Side-chain replacements in a minibinder against YbaQ

The target was the bacterial putative HTH-type transcriptional regulator YbaQ.

Target sequence: MRDPIHPGEILADELSFIGFSANQLAKALHVPANRVSQIVGGRRGVTADTALRLGRFFGAGPELWLNLQKAYELDMARRDAGDLESIVAYDKSA

Starting binder sequence: SEEEAERAIKRLVKKLPNPVHRQAAFVVYQQLSAEDFILLIDELERNDERLDQLVEILRKFADTERELAEFLREVAELVEEIKRARQ

In silico complex, binder last:
């Protein structure tokens, strides 16, 4: 079972690669400083607004960051869900 | 194994200087099974032509801002080519 990777861990790695602090990135993205630091620290997710800004800054569309966030949320939800197998699948053949 | 796949993605991203390539590589890691991802990375480390193929897919995605779905389809095709070649 794979450990979930928070998008903030990936963002922290990118900041390290380019030598940016969280505060420097927040300035570049035109967002409050605590938004980036909270994402990097794993306390805040990547919203659509943040994904648009990250995509613009790094040179790709927002879908990379939204996909990373979606994958994390699914992994966490699967780890927390206790009764998914008790849900009876819809039978369309009837 | 899951641990092998995690080590493999860490090795791959260290070789990729472009941040978009590194971010896209994590999406590939999350979309493929651990077994398929390990197979892909093992092949890339043993076969420079396959490494060139992945780098070109990454470059095309990054440089032309192609849709993520199209990028993932191309990576999936590369994995299937590798599987066929090893049969």
């Amino acid at each position: 079972m794979r450990d979930p990777i928070h998008p903030g861990e990936i963002l922290a790695d990118e900041l390290s690669f380019i030598g940016f602090s969280a505060n420097q990135l927040a300035k570049a993205l035109h967002v409050p400083a605590n938004r980036v630091s909270q994402i990097v620290g794993g306390r805040r997710g990547v919203t659509a607004d943040t994904a648009l800004r990250l995509g613009r800054f790094f040179g790709a569309g927002p879908e990379l960051w939204l996909n990373l966030q979606k994958a994390y949320e699914l992994d966490m939800a699967r780890r927390d869900a206790g009764d998914l197998e008790s849900i009876v699948a819809y039978d369309k053949s009837a | 194994s899951e641990e092998e796949a995690e080590r493999a993605i860490k090795r791959l991203v260290k070789k990729l200087p472009n941040p978009v390539h590194r971010q896209a590589a994590f999406v590939v890691y999350q979309q493929l099974s651990a077994e398929d991802f390990i197979l892909l990375i093992d092949e890339l480390e043993r076969n420079d032509e396959r490494l060139d193929q992945l780098v070109e897919i990454l470059r095309k995605f990054a440089d032309t801002e192609r849709e993520l779905a199209e990028f993932l389809r191309e990576v999936a095709e590369l994995v299937e080519e590798i599987k066929r070649a090893r049969q």

All structures and outcomes here were computed rather than measured, with each effect judged by comparing predicted interfaces.

The first replacement was Val20 to Leu, in the binder's second helix, where valine rested against the target's Gly59 and Ala60. With leucine, the binder was predicted to bind far less tightly than the starting design, which remained the baseline. No reliable pose emerged, leaving no contacts to inspect, but the longer side chain may not have fitted so close to the target backbone.

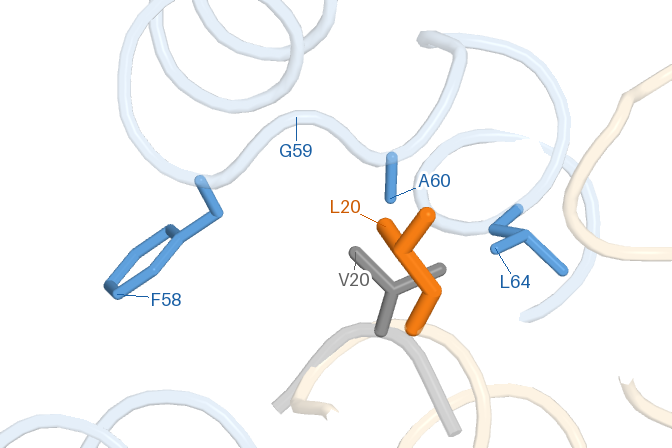
Val20 to Leu, with the old side chain in gray, the new one in orange, and target Phe58, Gly59, Ala60 and Leu64 in blue. In every panel, a dashed line is a polar contact in that particular model; some don't hold up in repeat predictions, and the text doesn't count them.

Next door, Pro19 to Ala removed a ring that lay against target Phe58. This variant was predicted to bind about as well as the baseline. Alanine still reached Phe58, suggesting that the ring was dispensable, although binder Val20 lost touch with target Gly59, and binder Gln23 with Phe58.

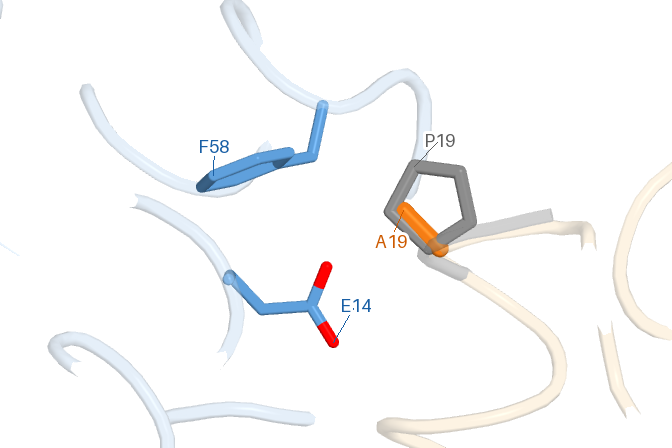
Pro19 to Ala, beside target Glu14 and Phe58.

Arg66 to Leu changed a binder loop residue that had no consistent contact with the target. Predicted binding went up, and the variant became the baseline. Leucine made no lasting contact either, but binder Gln23 gained target Leu64 while binder Val20 lost target Gly59. The contacts did not readily explain the gain, which may have come indirectly through the loop.

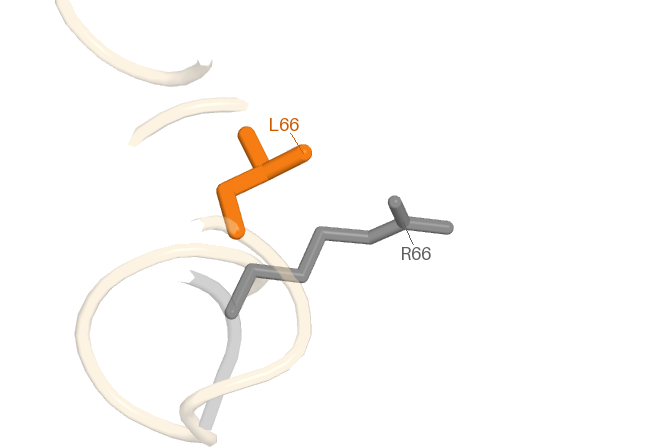
Arg66 to Leu, with the old binder laid onto the new pose and no target residue near enough to draw.

Val20 to Ala shortened a side chain that now touched target Phe58 and Ala60. In predicted binding, the advantage went to the baseline by a wide margin. Again the binder could not be placed with confidence. Since both a larger and a smaller residue fared badly, this site probably required a close match in size and shape.

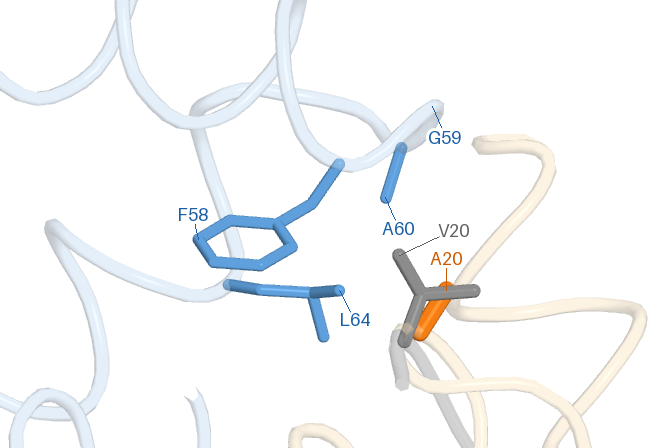
Val20 to Ala, facing target Phe58, Gly59, Ala60 and Leu64.

In the binder's first helix, Val13 to Tyr enlarged a residue that only grazed target Phe17. The prediction was for a much worse binder. Tyrosine reached target Ile10 and Asp13, but binder Glu2 lost its salt bridge to target Arg2, and binder Val20 and Gln23 both left target Phe58. The bulky ring seemingly made its contacts at the expense of the fit elsewhere.

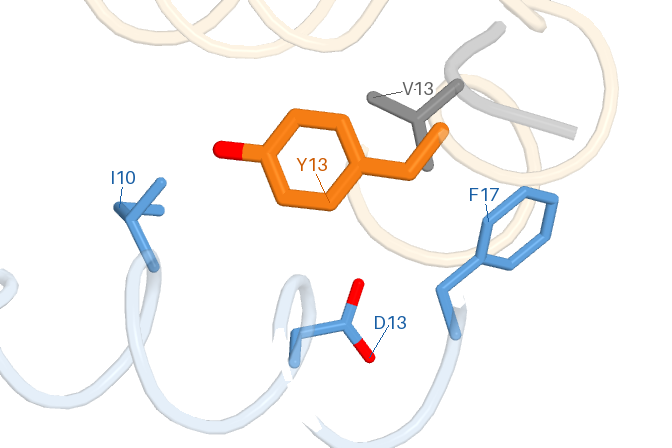
Val13 to Tyr, near target Ile10, Asp13 and Phe17.

Leu68 to Tyr, in the binder's fifth helix, replaced a side chain lying against target Asn67. With tyrosine, the modelled binder appeared to hold the target less tightly. The ring met the same asparagine and found no new partner, so the contacts left the decline unexplained.

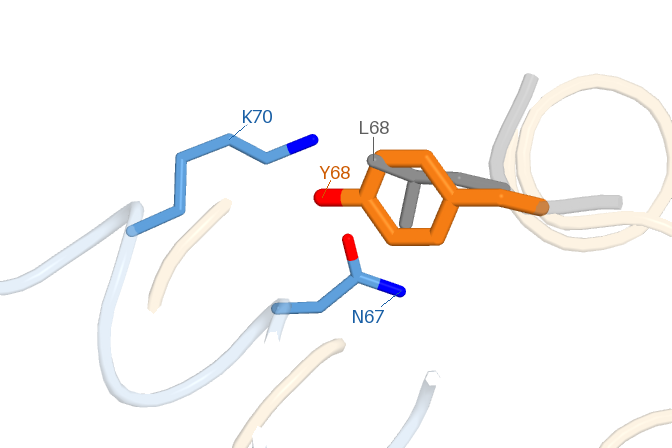
Binder Leu68 to Tyr, beside target Asn67 and Lys70.

Gln23 to Thr altered a second-helix residue that touched target Glu14, Phe58, Leu64 and Trp65 and hydrogen-bonded to the tryptophan. The threonine variant was expected to bind about as well as the baseline. It kept Leu64 and Trp65 and hydrogen-bonded to Glu14 instead. The binder also shifted, bringing its Phe26 onto target Asp13, Glu14 and Phe17 and taking its Glu2 away from target Met1 and Arg2. The gains and losses may have cancelled.

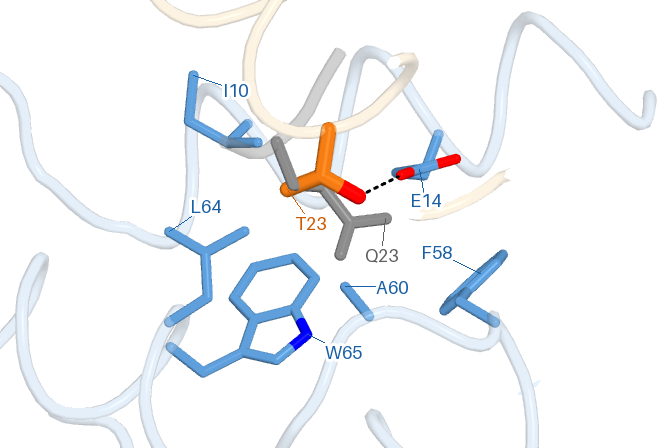
Gln23 to Thr, among target Ile10, Glu14, Phe58, Ala60, Leu64 and Trp65.

Phe61 to Gln put a polar amide in the binder's fourth helix, where the ring had covered target Leu64. Computed binding fell sharply from the baseline. Glutamine still touched Leu64, as binder Ala24 now did, but binder Gln23 lost both that leucine and target Glu14. An amide was presumably a poor substitute for a broad nonpolar face against leucine.

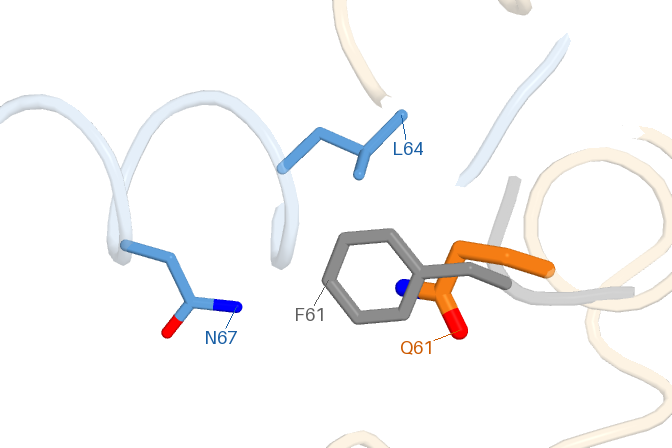
Phe61 to Gln, next to target Leu64 and Asn67.

Arg22 to Ala trimmed a second-helix side chain that lay along target Glu14 and Phe17 and formed a salt bridge with the glutamate. The predicted advantage lay with the baseline. Alanine had no persistent partner, and the pose moved: binder Lys10 met target Phe17, binder Phe26 met target Asp13 and Glu14, and binder Glu2 came away. The new packing apparently did not make up for the lost contacts, including the charge pair with Glu14.

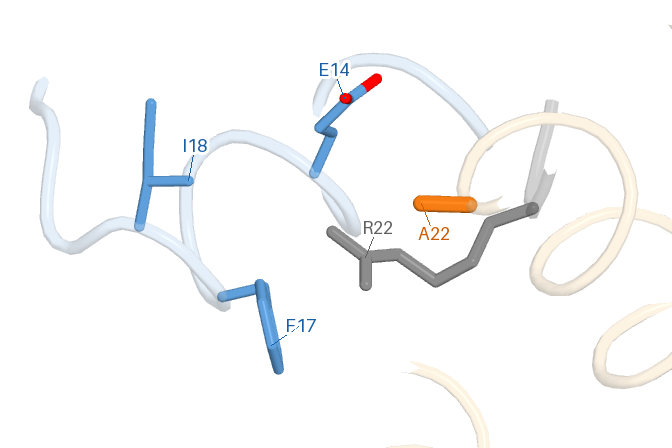
Arg22 to Ala, opposite target Glu14, Phe17 and Ile18.

Val13 to Leu modestly lengthened the binder residue that skimmed target Phe17. By the prediction, this was probably a neutral change. Leucine settled against Phe17, while binder Gln23 lost target Glu14. The position seemed to have room for leucine, unlike tyrosine, without rewarding the added contact.

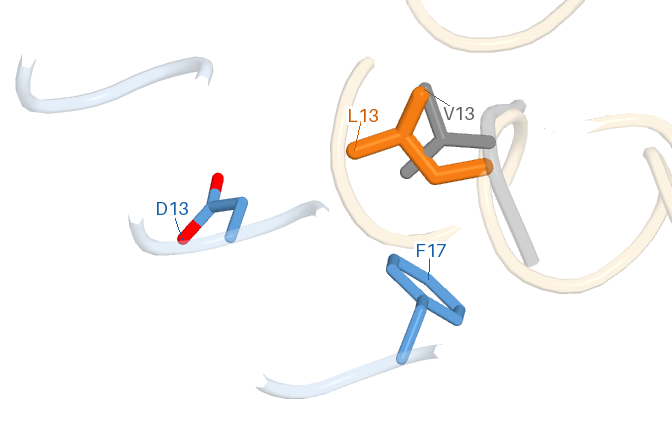
Val13 to Leu, near target Asp13 and Phe17.

Phe26 to Ile replaced the second-helix ring that sat on target Ile5 and Ile10. With isoleucine, the binder was predicted to bind far less tightly. In a shifted pose, the new residue touched target Ile10, Asp13, Glu14 and Phe17, binder Gln23 hydrogen-bonded to Glu14, and binder Glu2 lost target Met1 and Arg2. Despite its many neighbors, the smaller, branched side chain probably covered the nonpolar surface less well than the ring.

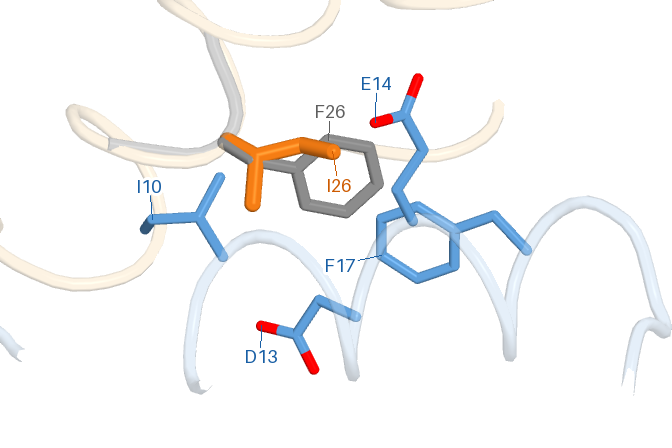
Phe26 to Ile, with the old binder laid onto the new pose beside target Ile10, Asp13, Glu14 and Phe17.

Ser33 to Asp added a negative charge at a binder loop position just within reach of target Arg2. The aspartate variant bound about as well in the prediction. It remained at the margin of Arg2 and formed no salt bridge, which may be why the charge mattered little. Elsewhere, binder Gln30 picked up target Leu68.

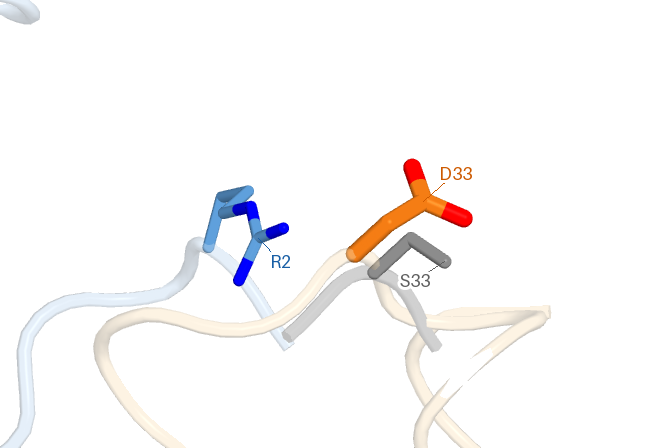
Ser33 to Asp, near target Arg2.

Gln30 to Lys introduced a positive charge late in the binder's second helix, where glutamine had touched target Ala71. Predicted binding rose greatly, and this variant became the baseline. The binder repositioned, with lysine lying against target Ile5 and forming a salt bridge to target Asp13. Binder Gln23 gained target Ile10, binder Phe26 gained target Asp13 and Glu14, and binder Glu2 left target Met1 and Arg2. Similar rearrangements had accompanied earlier ties and losses, so the lysine's own pairing with this acidic helix was the likelier source of the gain.

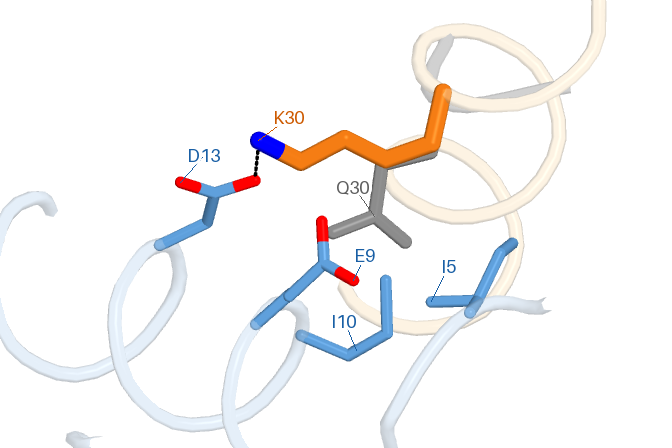
Gln30 to Lys, with the old binder laid onto the new pose beside target Ile5, Glu9, Ile10 and Asp13.

Val20 to Pro changed a residue that, in the new pose, rested on target Ala60. The advantage in computed binding went to the variant, which was carried forward. Proline fitted against target Phe58, Gly59 and Ala60, although binder Gln23 lost target Leu64. Proline is close to valine in size and is often comfortable in a helix's first turn, which could explain why it suited a site where leucine and alanine had not.

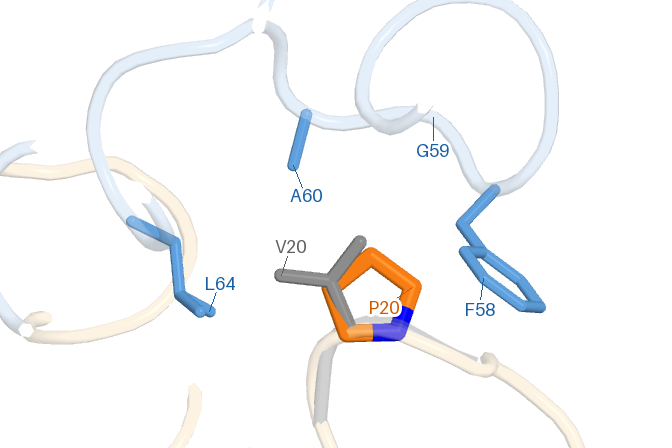
Val20 to Pro, facing target Phe58, Gly59, Ala60 and Leu64.

Binder Leu68 to Tyr came up again, with the leucine now lying against the target's own Leu68. The prediction pointed to a neutral change. Tyrosine touched target Leu68 and Ala71, and binder Phe61 also reached that leucine. The replacement had been unfavorable beside target Asn67, so its effect seemed to depend on the surroundings that the pose provided.

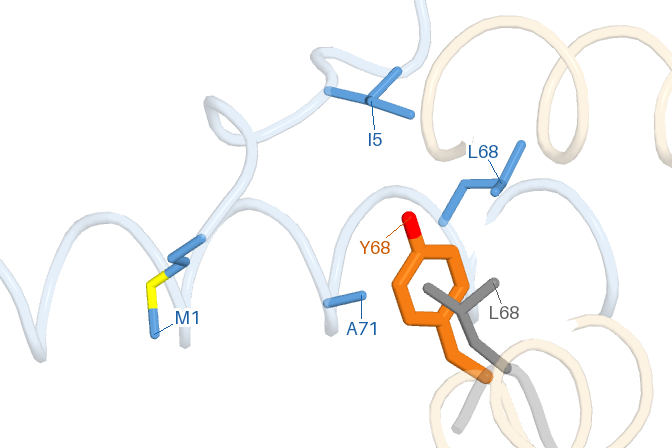
Binder Leu68 to Tyr, among target Met1, Ile5, Leu68 and Ala71.

Thr64 to Gly removed a binder loop side chain that leaned on target Glu63. With glycine, the modelled binder appeared to bind more tightly, and it became the baseline. Glycine scarcely reached Glu63, and binder Pro20 lost target Gly59, but binder Gln23, Phe61 and Leu68 gained target Phe58, Leu68 and Ala71, respectively. Less bulk or a freer backbone may have let the neighboring helices settle closer.

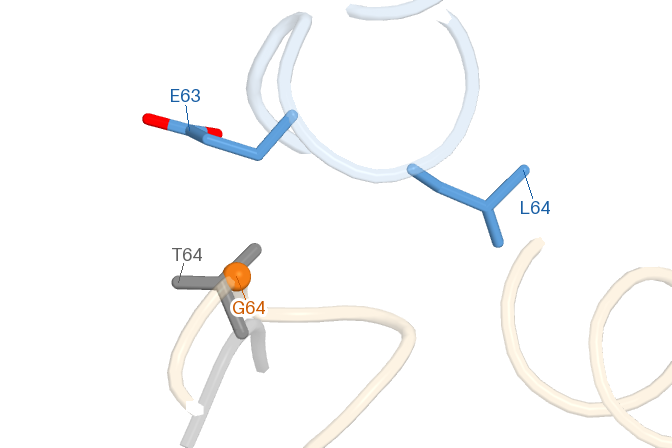
Thr64 to Gly, beside target Glu63 and Leu64.

Leu72 to Tyr enlarged a fifth-helix residue that only brushed target Arg2. The tyrosine variant was predicted to bind about as well as the baseline. Its ring made only glancing contact with target Ile5 and was probably too peripheral to matter.

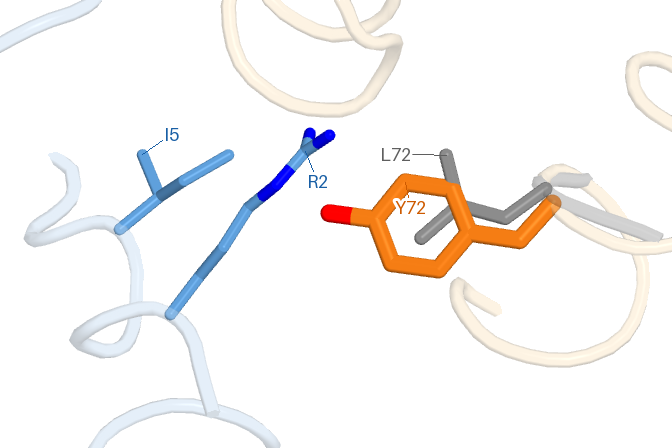
Leu72 to Tyr, near target Arg2 and Ile5.

Lys14 to Ile put a nonpolar side chain in the binder's first helix, where lysine had hardly reached target Phe17. Computed binding stayed level with the baseline. Isoleucine was just as marginal, suggesting that it buried little additional surface.

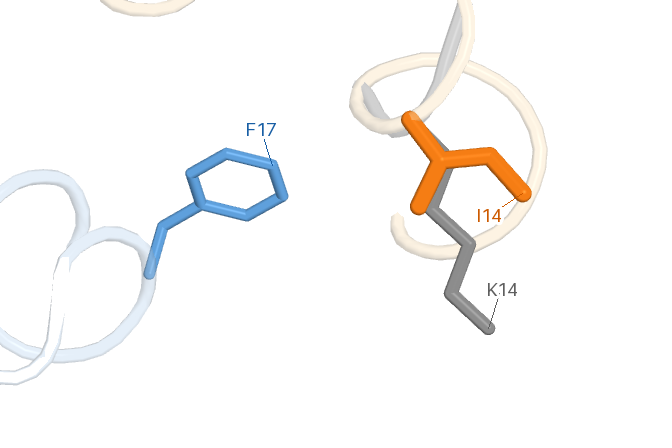
Lys14 to Ile, near target Phe17.

The best design overall combined Arg66 to Leu, Gln30 to Lys, Val20 to Pro and Thr64 to Gly. It was predicted to bind far better than the start, with a confidently modelled interface.

Final binder sequence: SEEEAERAIKRLVKKLPNPPHRQAAFVVYKQLSAEDFILLIDELERNDERLDQLVEILRKFADGELELAEFLREVAELVEEIKRARQ

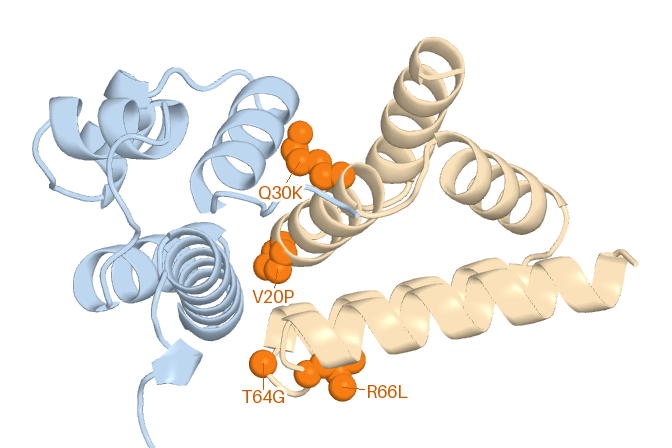
The whole final complex, with the target in pale blue, the binder in pale orange and the side chains that differ from the start as orange spheres.

Taken together, the predictions favored a binder whose second helix combined nonpolar packing with positive charges facing the target's acidic residues. Binder Lys30 paired with target Asp13, and binder Arg22 with target Glu14. Between them, position 26 did best with an aromatic ring over target Ile10. Position 20 needed a compact side chain against target Phe58 and Ala60, with proline preferred to valine, while position 23, against target Trp65, accepted glutamine or threonine.

Beyond that helix, the predictions favored a large nonpolar residue at binder position 61, covering target Leu64 and Leu68, followed by a loop with Gly64 and Leu66. In the final model, the backbone of Leu66 hydrogen-bonded to target Asn67, binder Glu67 paired with target Lys70, and binder Gln31 hydrogen-bonded to target Arg2, though none of these contacts was tested alone. The binder changes to avoid were leucine or alanine at 20, tyrosine at 13, isoleucine at 26, glutamine at 61 and alanine at 22. Replacements at the fringe positions 14, 33 and 72 brought no predicted benefit, nor did tyrosine at 68 in either pose.